# Mutating a nanobody against an EthD family reductase

Target, an EthD family reductase from Actinomycetota: MSKEPQTFAKWVVIWNLPPDTDVEAWEEWYWGHHVPLAIKMPGQVKYTVSKVEHVMYGAGYYRIAEQFFPDMDTLLASINSPEGKAVADDAGEFVVDLQLLASVETDVALDN

Starting nanobody, numbered sequentially: EVQLVESGGGLVQAGGSLRLSCVASGIEVEDHLLAWYRQPPGNERDWVATIWAGLKLYADSVKGRFTVSRDNAKNTLYLQMNSLEPEDTATYYCWDFSSNIWGQGTLVTVSS

Here is the predicted structure of the unmutated complex.
Amino acid sequence: MSKEPQTFAKWVVIWNLPPDTDVEAWEEWYWGHHVPLAIKMPGQVKYTVSKVEHVMYGAGYYRIAEQFFPDMDTLLASINSPEGKAVADDAGEFVVDLQLLASVETDVALDN
Amino acid sequence: EVQLVESGGGLVQAGGSLRLSCVASGIEVEDHLLAWYRQPPGNERDWVATIWAGLKLYADSVKGRFTVSRDNAKNTLYLQMNSLEPEDTATYYCWDFSSNIWGQGTLVTVSS
Repeated sequence: MSKEPQTFAKWVVIWNLPPDTDVEAWEEWYWGHHVPLAIKMPGQVKYTVSKVEHVMYGAGYYRIAEQFFPDMDTLLASINSPEGKAVADDAGEFVVDLQLLASVETDVALDN
Repeated sequence: EVQLVESGGGLVQAGGSLRLSCVASGIEVEDHLLAWYRQPPGNERDWVATIWAGLKLYADSVKGRFTVSRDNAKNTLYLQMNSLEPEDTATYYCWDFSSNIWGQGTLVTVSS
């Protein structure tokens, strides 16, 4: 059975912190409150969060969150769910420069 | 079938105000990520504002002057536009992310 390239739908959220943010308090809220809400969003098969350590060129951002779904329909249902709505409500005033992206991701085979 | 119908456009003097409406059918505006875009004459569509649950996002050029909102009972998305400038002249469209459906647009003309 030949393996077809695996594709996923990916919800990408990118942001900065407001200028007067207490970063330590923000991180405590993020991991203690926001992430637990995001975990509950239905249909995701992988969830990663990253912190930008260096901006090499272009617009700078503080963090990137990525949620992976089997397909776009599952992604769309998740962001429209009560859980998705709760995540959006919780984010509110705690972020600036927010970017929201839905993409199709294809694994590219690497030579090993 | 998803349909979005914009209204409320017209001619207004600089400094004036307008409220645009987008009546939806086939979706519940309460549950959906919805956006306003605008297309200035002879130009590309530009993002204006997004609403998702309680989250409201604005392009820098309209921040502080425009407000996106919705009335769930009327299944209607609104764009309140204050302190209008000639550069705001465009056809305004509402857009539903999950269906990728656009309205037909409503023309706003801001005279100097």

All structures and outcomes here are computed predictions, not laboratory measurements.

## Glu28→Ala/His32→Tyr

Problem: In the binder's CDR1, Glu28 has no lasting target contact, while His32 rests against the target's Asn80. What does Glu28→Ala/His32→Tyr do?

Solution: Predicted binding is stronger, and this variant becomes the reference, the best design so far, on which later mutations are made. Ala28 makes no lasting contact either, and Tyr32 still meets Asn80. The larger ring may cover that residue better, but the two mutations cannot be credited separately.

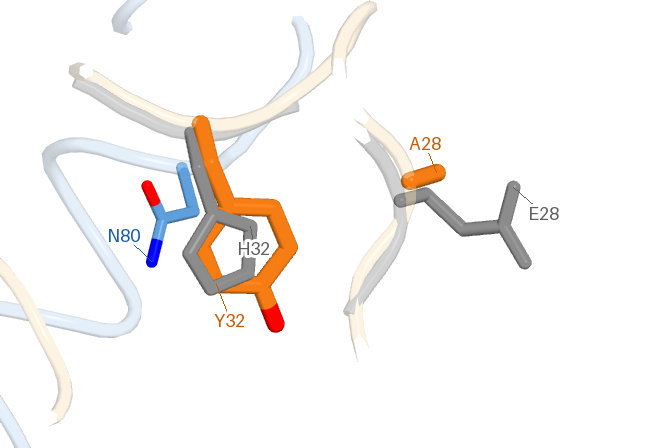
His32→Tyr and Glu28→Ala with target Asn80, showing old side chains in gray, new ones in orange and target residues in blue. In every panel, a dashed line is a polar contact in that particular model; some don't hold up in repeat predictions, and the text doesn't count them.

## Leu57→Phe

Problem: Leu57 in CDR2 lies against the target's Leu98. How does Leu57→Phe fare?

Solution: It is predicted to impair binding greatly, and the reference stands. No reliable complex is modelled. Both side chains are hydrophobic, so the rigid, bulkier ring probably has the wrong shape for this spot.

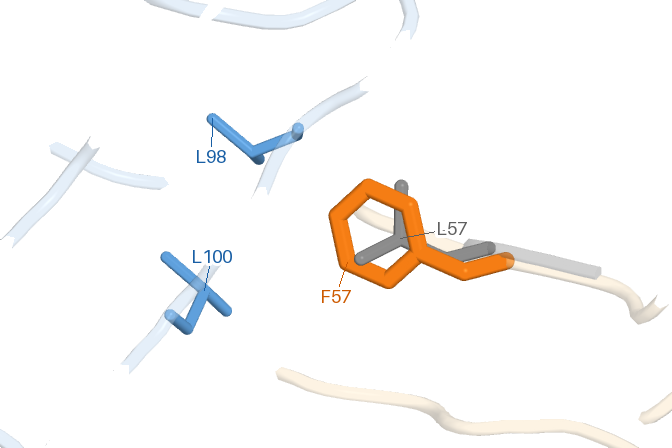
Leu57→Phe with target Leu98 and Leu100.

## Asp31→Ile/Phe97→Tyr

Problem: In the reference, Asp31 forms a salt bridge with the target's Lys85, and Phe97 in CDR3 contacts the target's Trp11, Leu76 and Ala102. What follows from Asp31→Ile/Phe97→Tyr?

Solution: The pair is predicted to improve binding and is carried forward. Ile31 nestles against the target's Asn80, Ser81 and Lys85, while Tyr97 has no persistent contact. The binder's Glu30 now leans on Lys85, and its Leu33 backbone hydrogen-bonds to Asn80. A closer CDR1 fit may outweigh the lost contacts, though this variant isolates neither mutation.

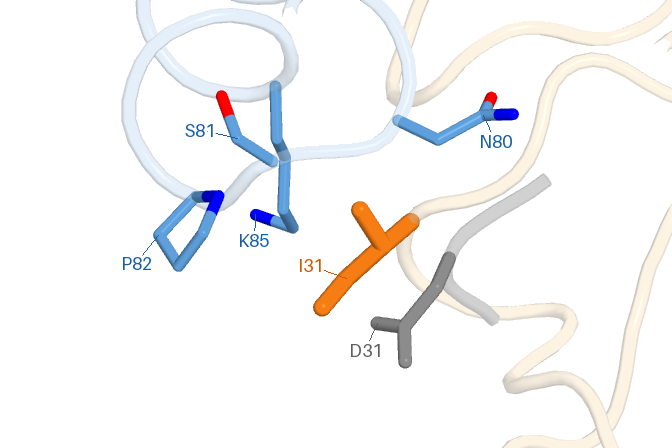
Asp31→Ile with target Asn80, Ser81, Pro82 and Lys85.

## Glu30→Lys/Trp52→Phe

Problem: Glu30 touches the target's Lys85. Trp52 in CDR2 contacts the target's Trp11, Ile79, Gly84, Ala88 and Leu100, and hydrogen-bonds to the Ile79 backbone. What is the effect of Glu30→Lys/Trp52→Phe?

Solution: Predicted binding is much weaker, with no dependable placement of the binder, so both mutations are dropped. Phenylalanine lacks tryptophan's breadth and ring NH donor, and Lys30 could repel Lys85. Either might be responsible.

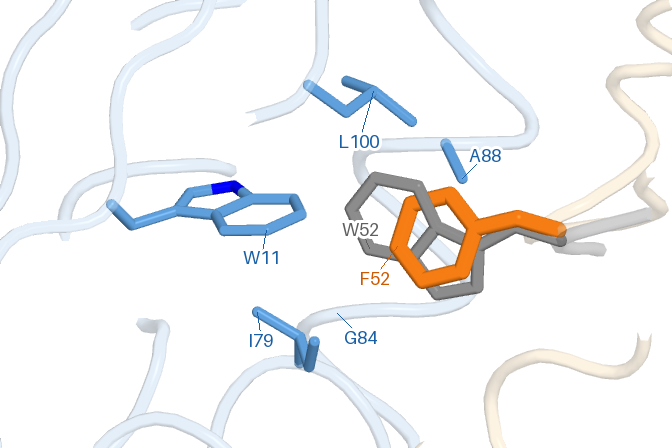
Trp52→Phe, laid onto the earlier design's pose, with target Trp11, Ile79, Gly84, Ala88 and Leu100.

## Ile31→Asp/Gly54→Ser

Problem: Ile31 sits against the target's Asn80, Ser81 and Lys85, and the backbone of Gly54 in CDR2 hydrogen-bonds to the target's Asp89. What comes of Ile31→Asp/Gly54→Ser?

Solution: Predicted binding is about the same, and the reference stays. Asp31 only grazes the target's Ile79, Asn80 and Lys85. Ser54 keeps the backbone bond and adds a side-chain bond to Asp89, while the binder's Leu33 and Leu57 reach the target's Ile79 and Leu100, respectively. A loss at one position may offset a gain at the other.

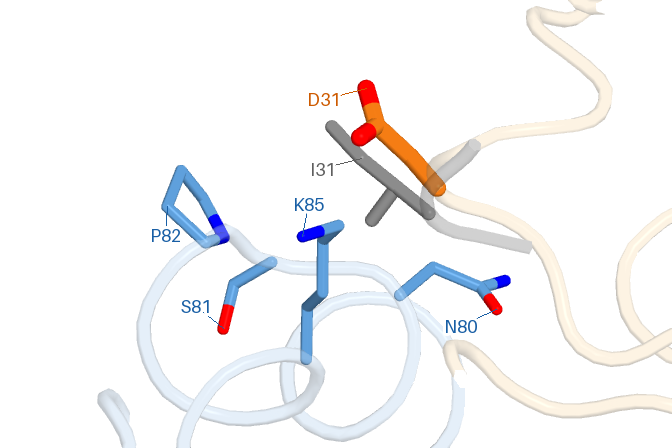
Ile31→Asp with target Asn80, Ser81, Pro82 and Lys85.

## Tyr32→Val

Problem: Tyr32 lies against the target's Asn80. How does the design respond to Tyr32→Val?

Solution: Binding is predicted to be far weaker, and tyrosine is retained. The variant has no trustworthy bound arrangement. Short, branched valine presumably cannot replace the flat ring over Asn80.

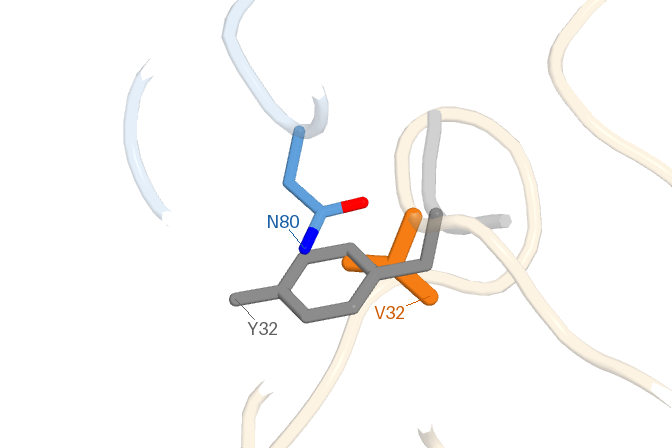
Tyr32→Val with target Asn80.

## Gly54→Ser

Problem: Gly54 hydrogen-bonds to the target's Asp89 through its backbone. What does Gly54→Ser do alone?

Solution: It is predicted to improve binding greatly, giving a new reference. The serine hydroxyl bonds to Asp89 alongside the backbone, and the binder's Leu33 and Leu57 again reach the target's Ile79 and Leu100. A donor suits this carboxylate and may steady CDR2. The comparison also implies that Ile31→Asp cancelled this benefit when the two were combined.

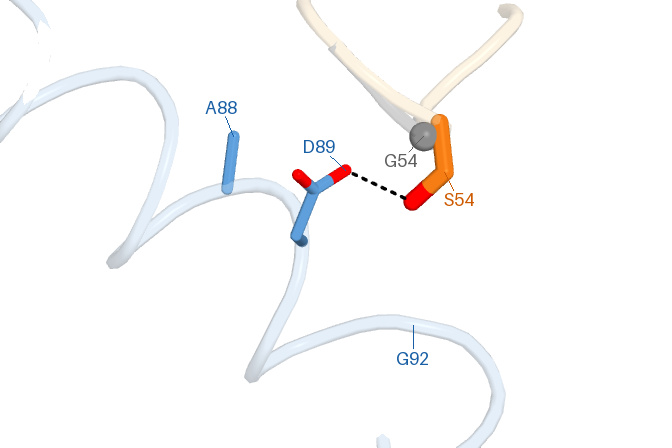
Gly54→Ser with target Ala88, Asp89 and Gly92.

## Leu33→Trp

Problem: Leu33 in CDR1 contacts the target's Ile79, and its backbone hydrogen-bonds to the target's Asn80. What happens with Leu33→Trp?

Solution: Predicted binding is much weaker, so leucine stays. No convincing complex emerges. The large indole probably crowds the target helix around Ile79, which the binder's Trp52 already touches.

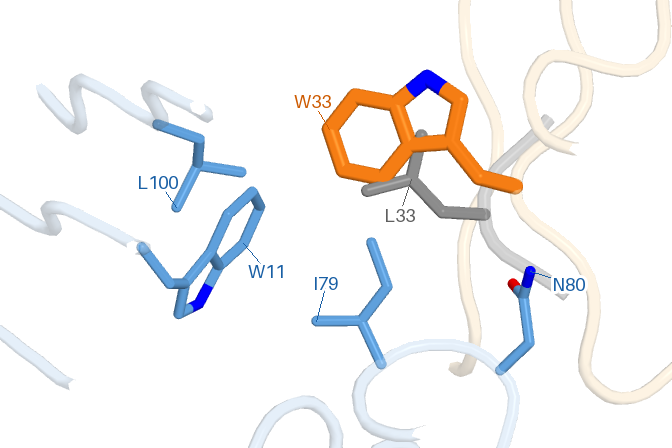
Leu33→Trp with target Trp11, Ile79, Asn80 and Leu100.

## Ser54→Thr

Problem: Ser54 bonds to the target's Asp89 through both backbone and side chain. Does Ser54→Thr change anything?

Solution: Predicted binding is essentially unchanged, and serine remains. Thr54 preserves these bonds, and the binder's Leu55 picks up the target's Gly92. The shared hydroxyl seems to do the same job, with the extra methyl simply tolerated.

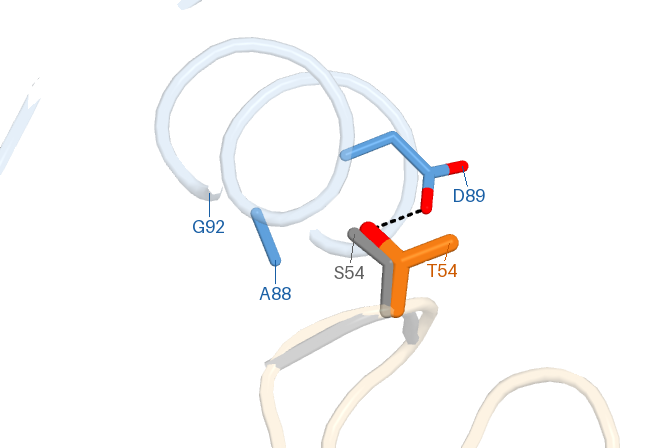
Ser54→Thr with target Ala88, Asp89 and Gly92.

## Tyr32→Leu/Leu55→Phe

Problem: Tyr32 meets the target's Asn80, and Leu55 in CDR2 rests on the target's Ala88 and Leu98. Where does Tyr32→Leu/Leu55→Phe lead?

Solution: The pair is predicted to impair binding severely and is discarded. The binder cannot be placed with confidence. Losing the ring at 32 could suffice, as it does with valine, so any crowding by Phe55 remains conjecture.

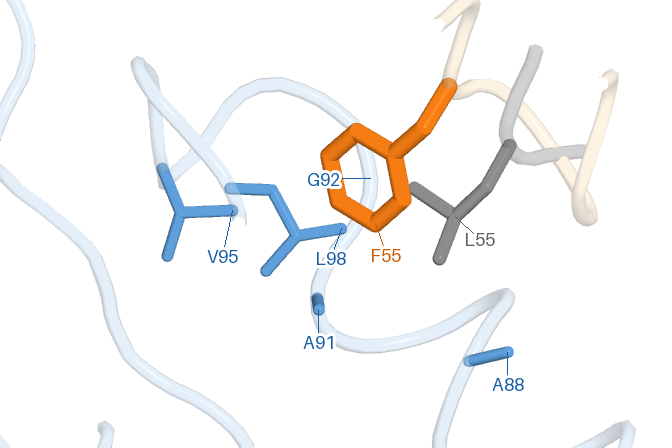
Leu55→Phe with target Ala88, Ala91, Gly92, Val95 and Leu98.

## Ile31→Asn/Ala53→Gly

Problem: Ile31 contacts the target's Asn80, Ser81 and Lys85, and Ala53 in CDR2 contacts the target's Lys85 and Ala88. What results from Ile31→Asn/Ala53→Gly?

Solution: There is little change in predicted binding, and the reference holds. Asn31 brushes the target from Ile79 to Pro82 and at Lys85, while Gly53 skims Lys85, Ala88 and Asp89. The binder's Leu55 gains the target's Gly92. These mostly lighter contacts do not explain the even outcome.

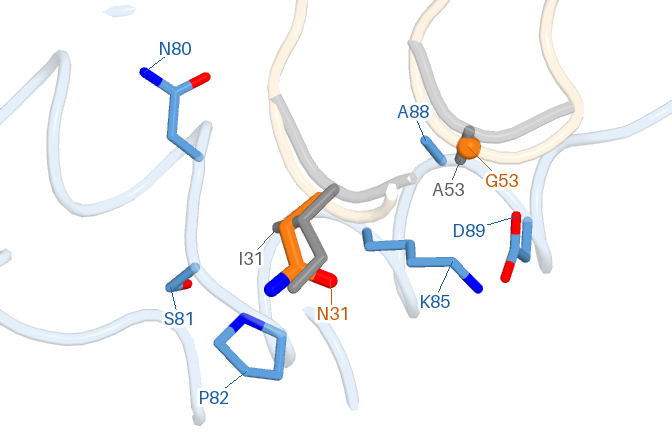
Ile31→Asn and Ala53→Gly with target Asn80, Ser81, Pro82, Lys85, Ala88 and Asp89.

## Ile31→Asp/Trp52→Phe

Problem: Ile31 lies along the target's Asn80, Ser81 and Lys85, while Trp52 spans the hydrophobic patch around the target's Trp11 and bonds to the Ile79 backbone. How does Ile31→Asp/Trp52→Phe compare?

Solution: Predicted binding is far weaker, and neither mutation is kept. No reliable arrangement is found. Asp31 already appears costly, but it allows a modelled complex when Trp52 is present, so suspicion also falls on the smaller ring and its missing donor.

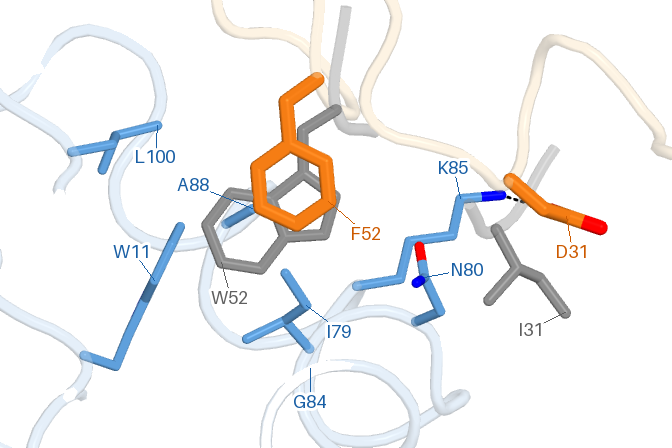
Trp52→Phe and Ile31→Asp with target Trp11, Ile79, Asn80, Gly84, Lys85, Ala88 and Leu100.

## Ile31→Val/Tyr32→Ile

Problem: Ile31 and Tyr32 both touch the target's Asn80, and Ile31 also reaches Ser81 and Lys85. What does Ile31→Val/Tyr32→Ile bring?

Solution: It is predicted to impair binding greatly, leaving the reference in place. Ile32 still meets Asn80, but Val31 only grazes Asn80 and Lys85. The binder's Leu33 and Ser98 lose the target's Ile79 and Leu76, respectively, although its Leu55 gains Gly92 and its Tyr97 gains Leu76. The smaller side chains may seat CDR1 poorly, with each one's share unknown.

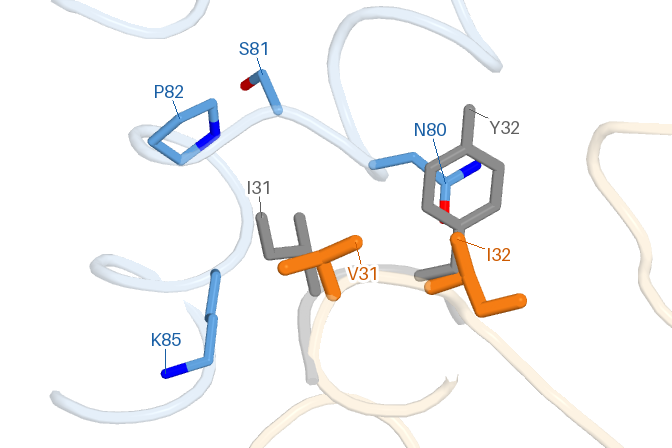
Ile31→Val and Tyr32→Ile with target Asn80, Ser81, Pro82 and Lys85.

## Ile31→Leu

Problem: Ile31 fits against the target's Asn80, Ser81 and Lys85. How does its isomer perform in Ile31→Leu?

Solution: Predicted binding is weaker, so isoleucine stays. Leu31 keeps only Lys85. With size and hydrophobicity nearly equal, the likely cause is shape: leucine branches farther from the backbone and misses Asn80 and Ser81.

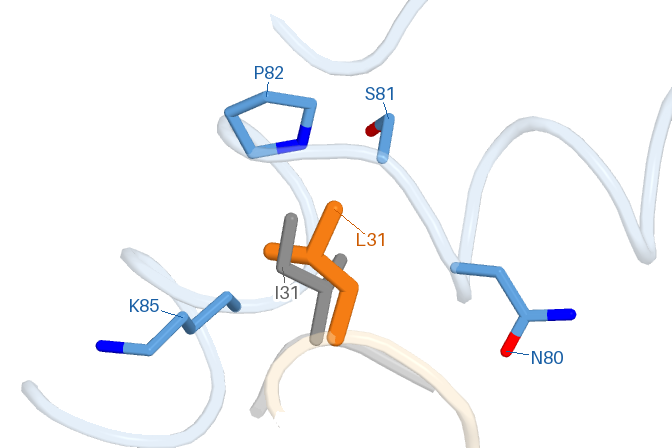
Ile31→Leu with target Asn80, Ser81, Pro82 and Lys85.

## Leu33→Gln/Trp52→Met

Problem: Leu33 and Trp52 both contact the target's Ile79, and Trp52 extends to Trp11, Gly84, Ala88 and Leu100. What is the outcome of Leu33→Gln/Trp52→Met?

Solution: Binding is predicted to be much weaker, and the variant is set aside. Its placement on the target is uncertain. Glutamine brings a polar amide to a hydrophobic surface, and methionine has neither the indole's face nor its donor. Either or both could matter.

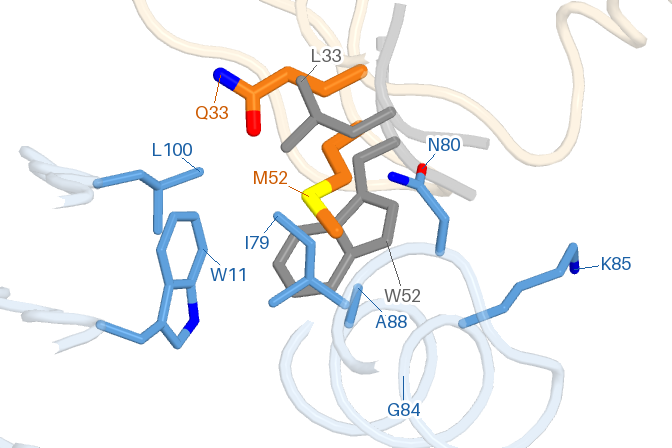
Trp52→Met and Leu33→Gln with target Trp11, Ile79, Asn80, Gly84, Lys85, Ala88 and Leu100.

## Ser54→Gln

Problem: The hydroxyl and backbone of Ser54 hydrogen-bond to the target's Asp89. What difference does Ser54→Gln make?

Solution: Predicted binding holds level, and the reference is unchanged. Gln54 keeps the backbone bond and lies against Asp89 without a side-chain bond, while the binder's Ala53 also meets Asp89. Close contact apparently can substitute for the hydroxyl's bond.

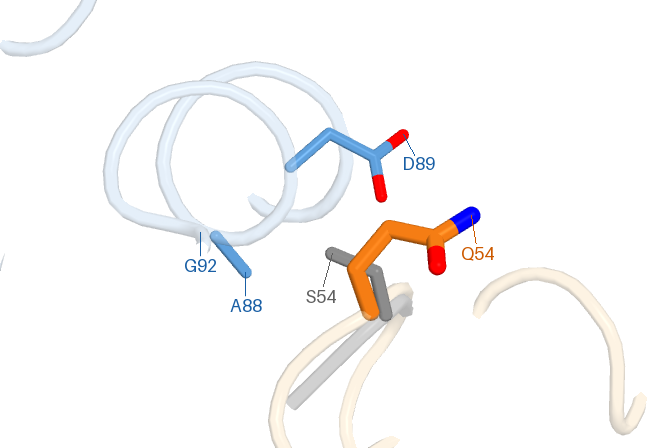
Ser54→Gln with target Ala88, Asp89 and Gly92.

## Leu33→Asn/Tyr97→Ile

Problem: Leu33 contacts the target's Ile79 and bonds through its backbone to Asn80, whereas Tyr97 only brushes the target's Leu76. How does Leu33→Asn/Tyr97→Ile turn out?

Solution: The pair is predicted to impair binding sharply and is not kept. No credible complex is modelled. Polar asparagine probably suits Ile79 poorly, though losing the ring at 97 could also disturb CDR3.

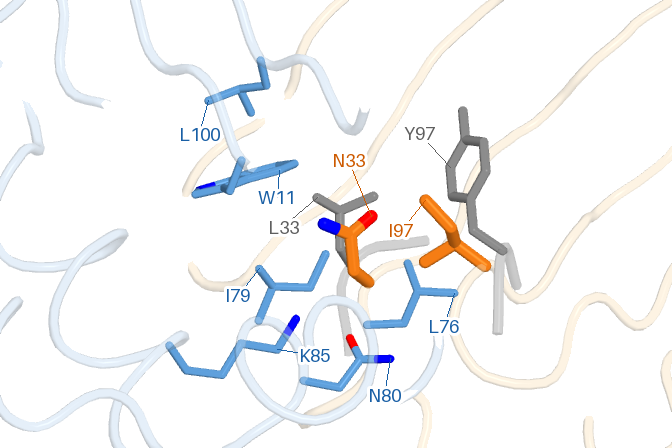
Leu33→Asn and Tyr97→Ile with target Trp11, Leu76, Ile79, Asn80, Lys85 and Leu100.

## The final design

The best design carries Glu28→Ala/Asp31→Ile/His32→Tyr/Gly54→Ser/Phe97→Tyr. Its interface is modelled confidently, and its predicted binding is much stronger than that of the starting nanobody.

Final sequence: EVQLVESGGGLVQAGGSLRLSCVASGIAVEIYLLAWYRQPPGNERDWVATIWASLKLYADSVKGRFTVSRDNAKNTLYLQMNSLEPEDTATYYCWDYSSNIWGQGTLVTVSS

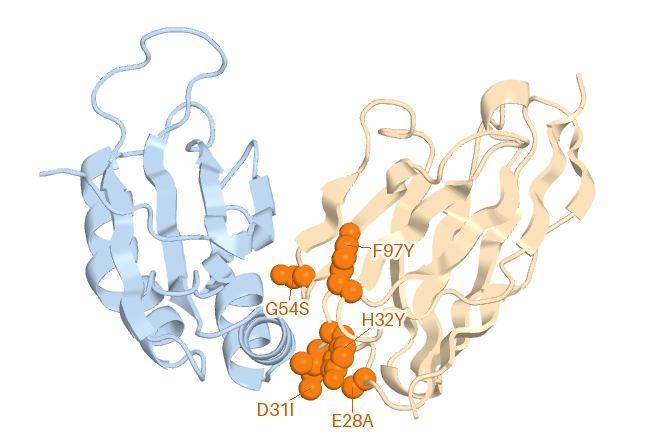
The whole final complex, with the target pale blue, the binder pale orange and side chains that differ from the start as orange spheres.

## What this target wants from a binder

The predictions favor a binder whose CDR1 and CDR2 follow the target's helical stretch from Ile79 to Asp89 and cover the neighboring Trp11, Leu98 and Leu100.

In CDR1, they favor isoleucine at 31 against the target's Asn80, Ser81 and Lys85, an aromatic tyrosine at 32 over Asn80, and leucine at 33 on Ile79. In CDR2, they favor tryptophan at 52, combining broad hydrophobic contact with a bond to the Ile79 backbone, although it is never mutated alone. Position 54 does best with a polar side chain beside the target's Asp89: serine, threonine and glutamine fare alike, and serine far outperforms glycine. Leucines at 55 and 57 cover the target's Ala88, Leu98 and Leu100.

The predictions disfavor extra aromatic bulk at 33 or 57, aliphatic replacements at 32, and leucine or aspartate at 31. Polar residues at 33, smaller residues at 52, Lys30, Val31, Phe55 and Ile97 also merit caution, but they appear only in paired mutations, so their individual costs are uncertain.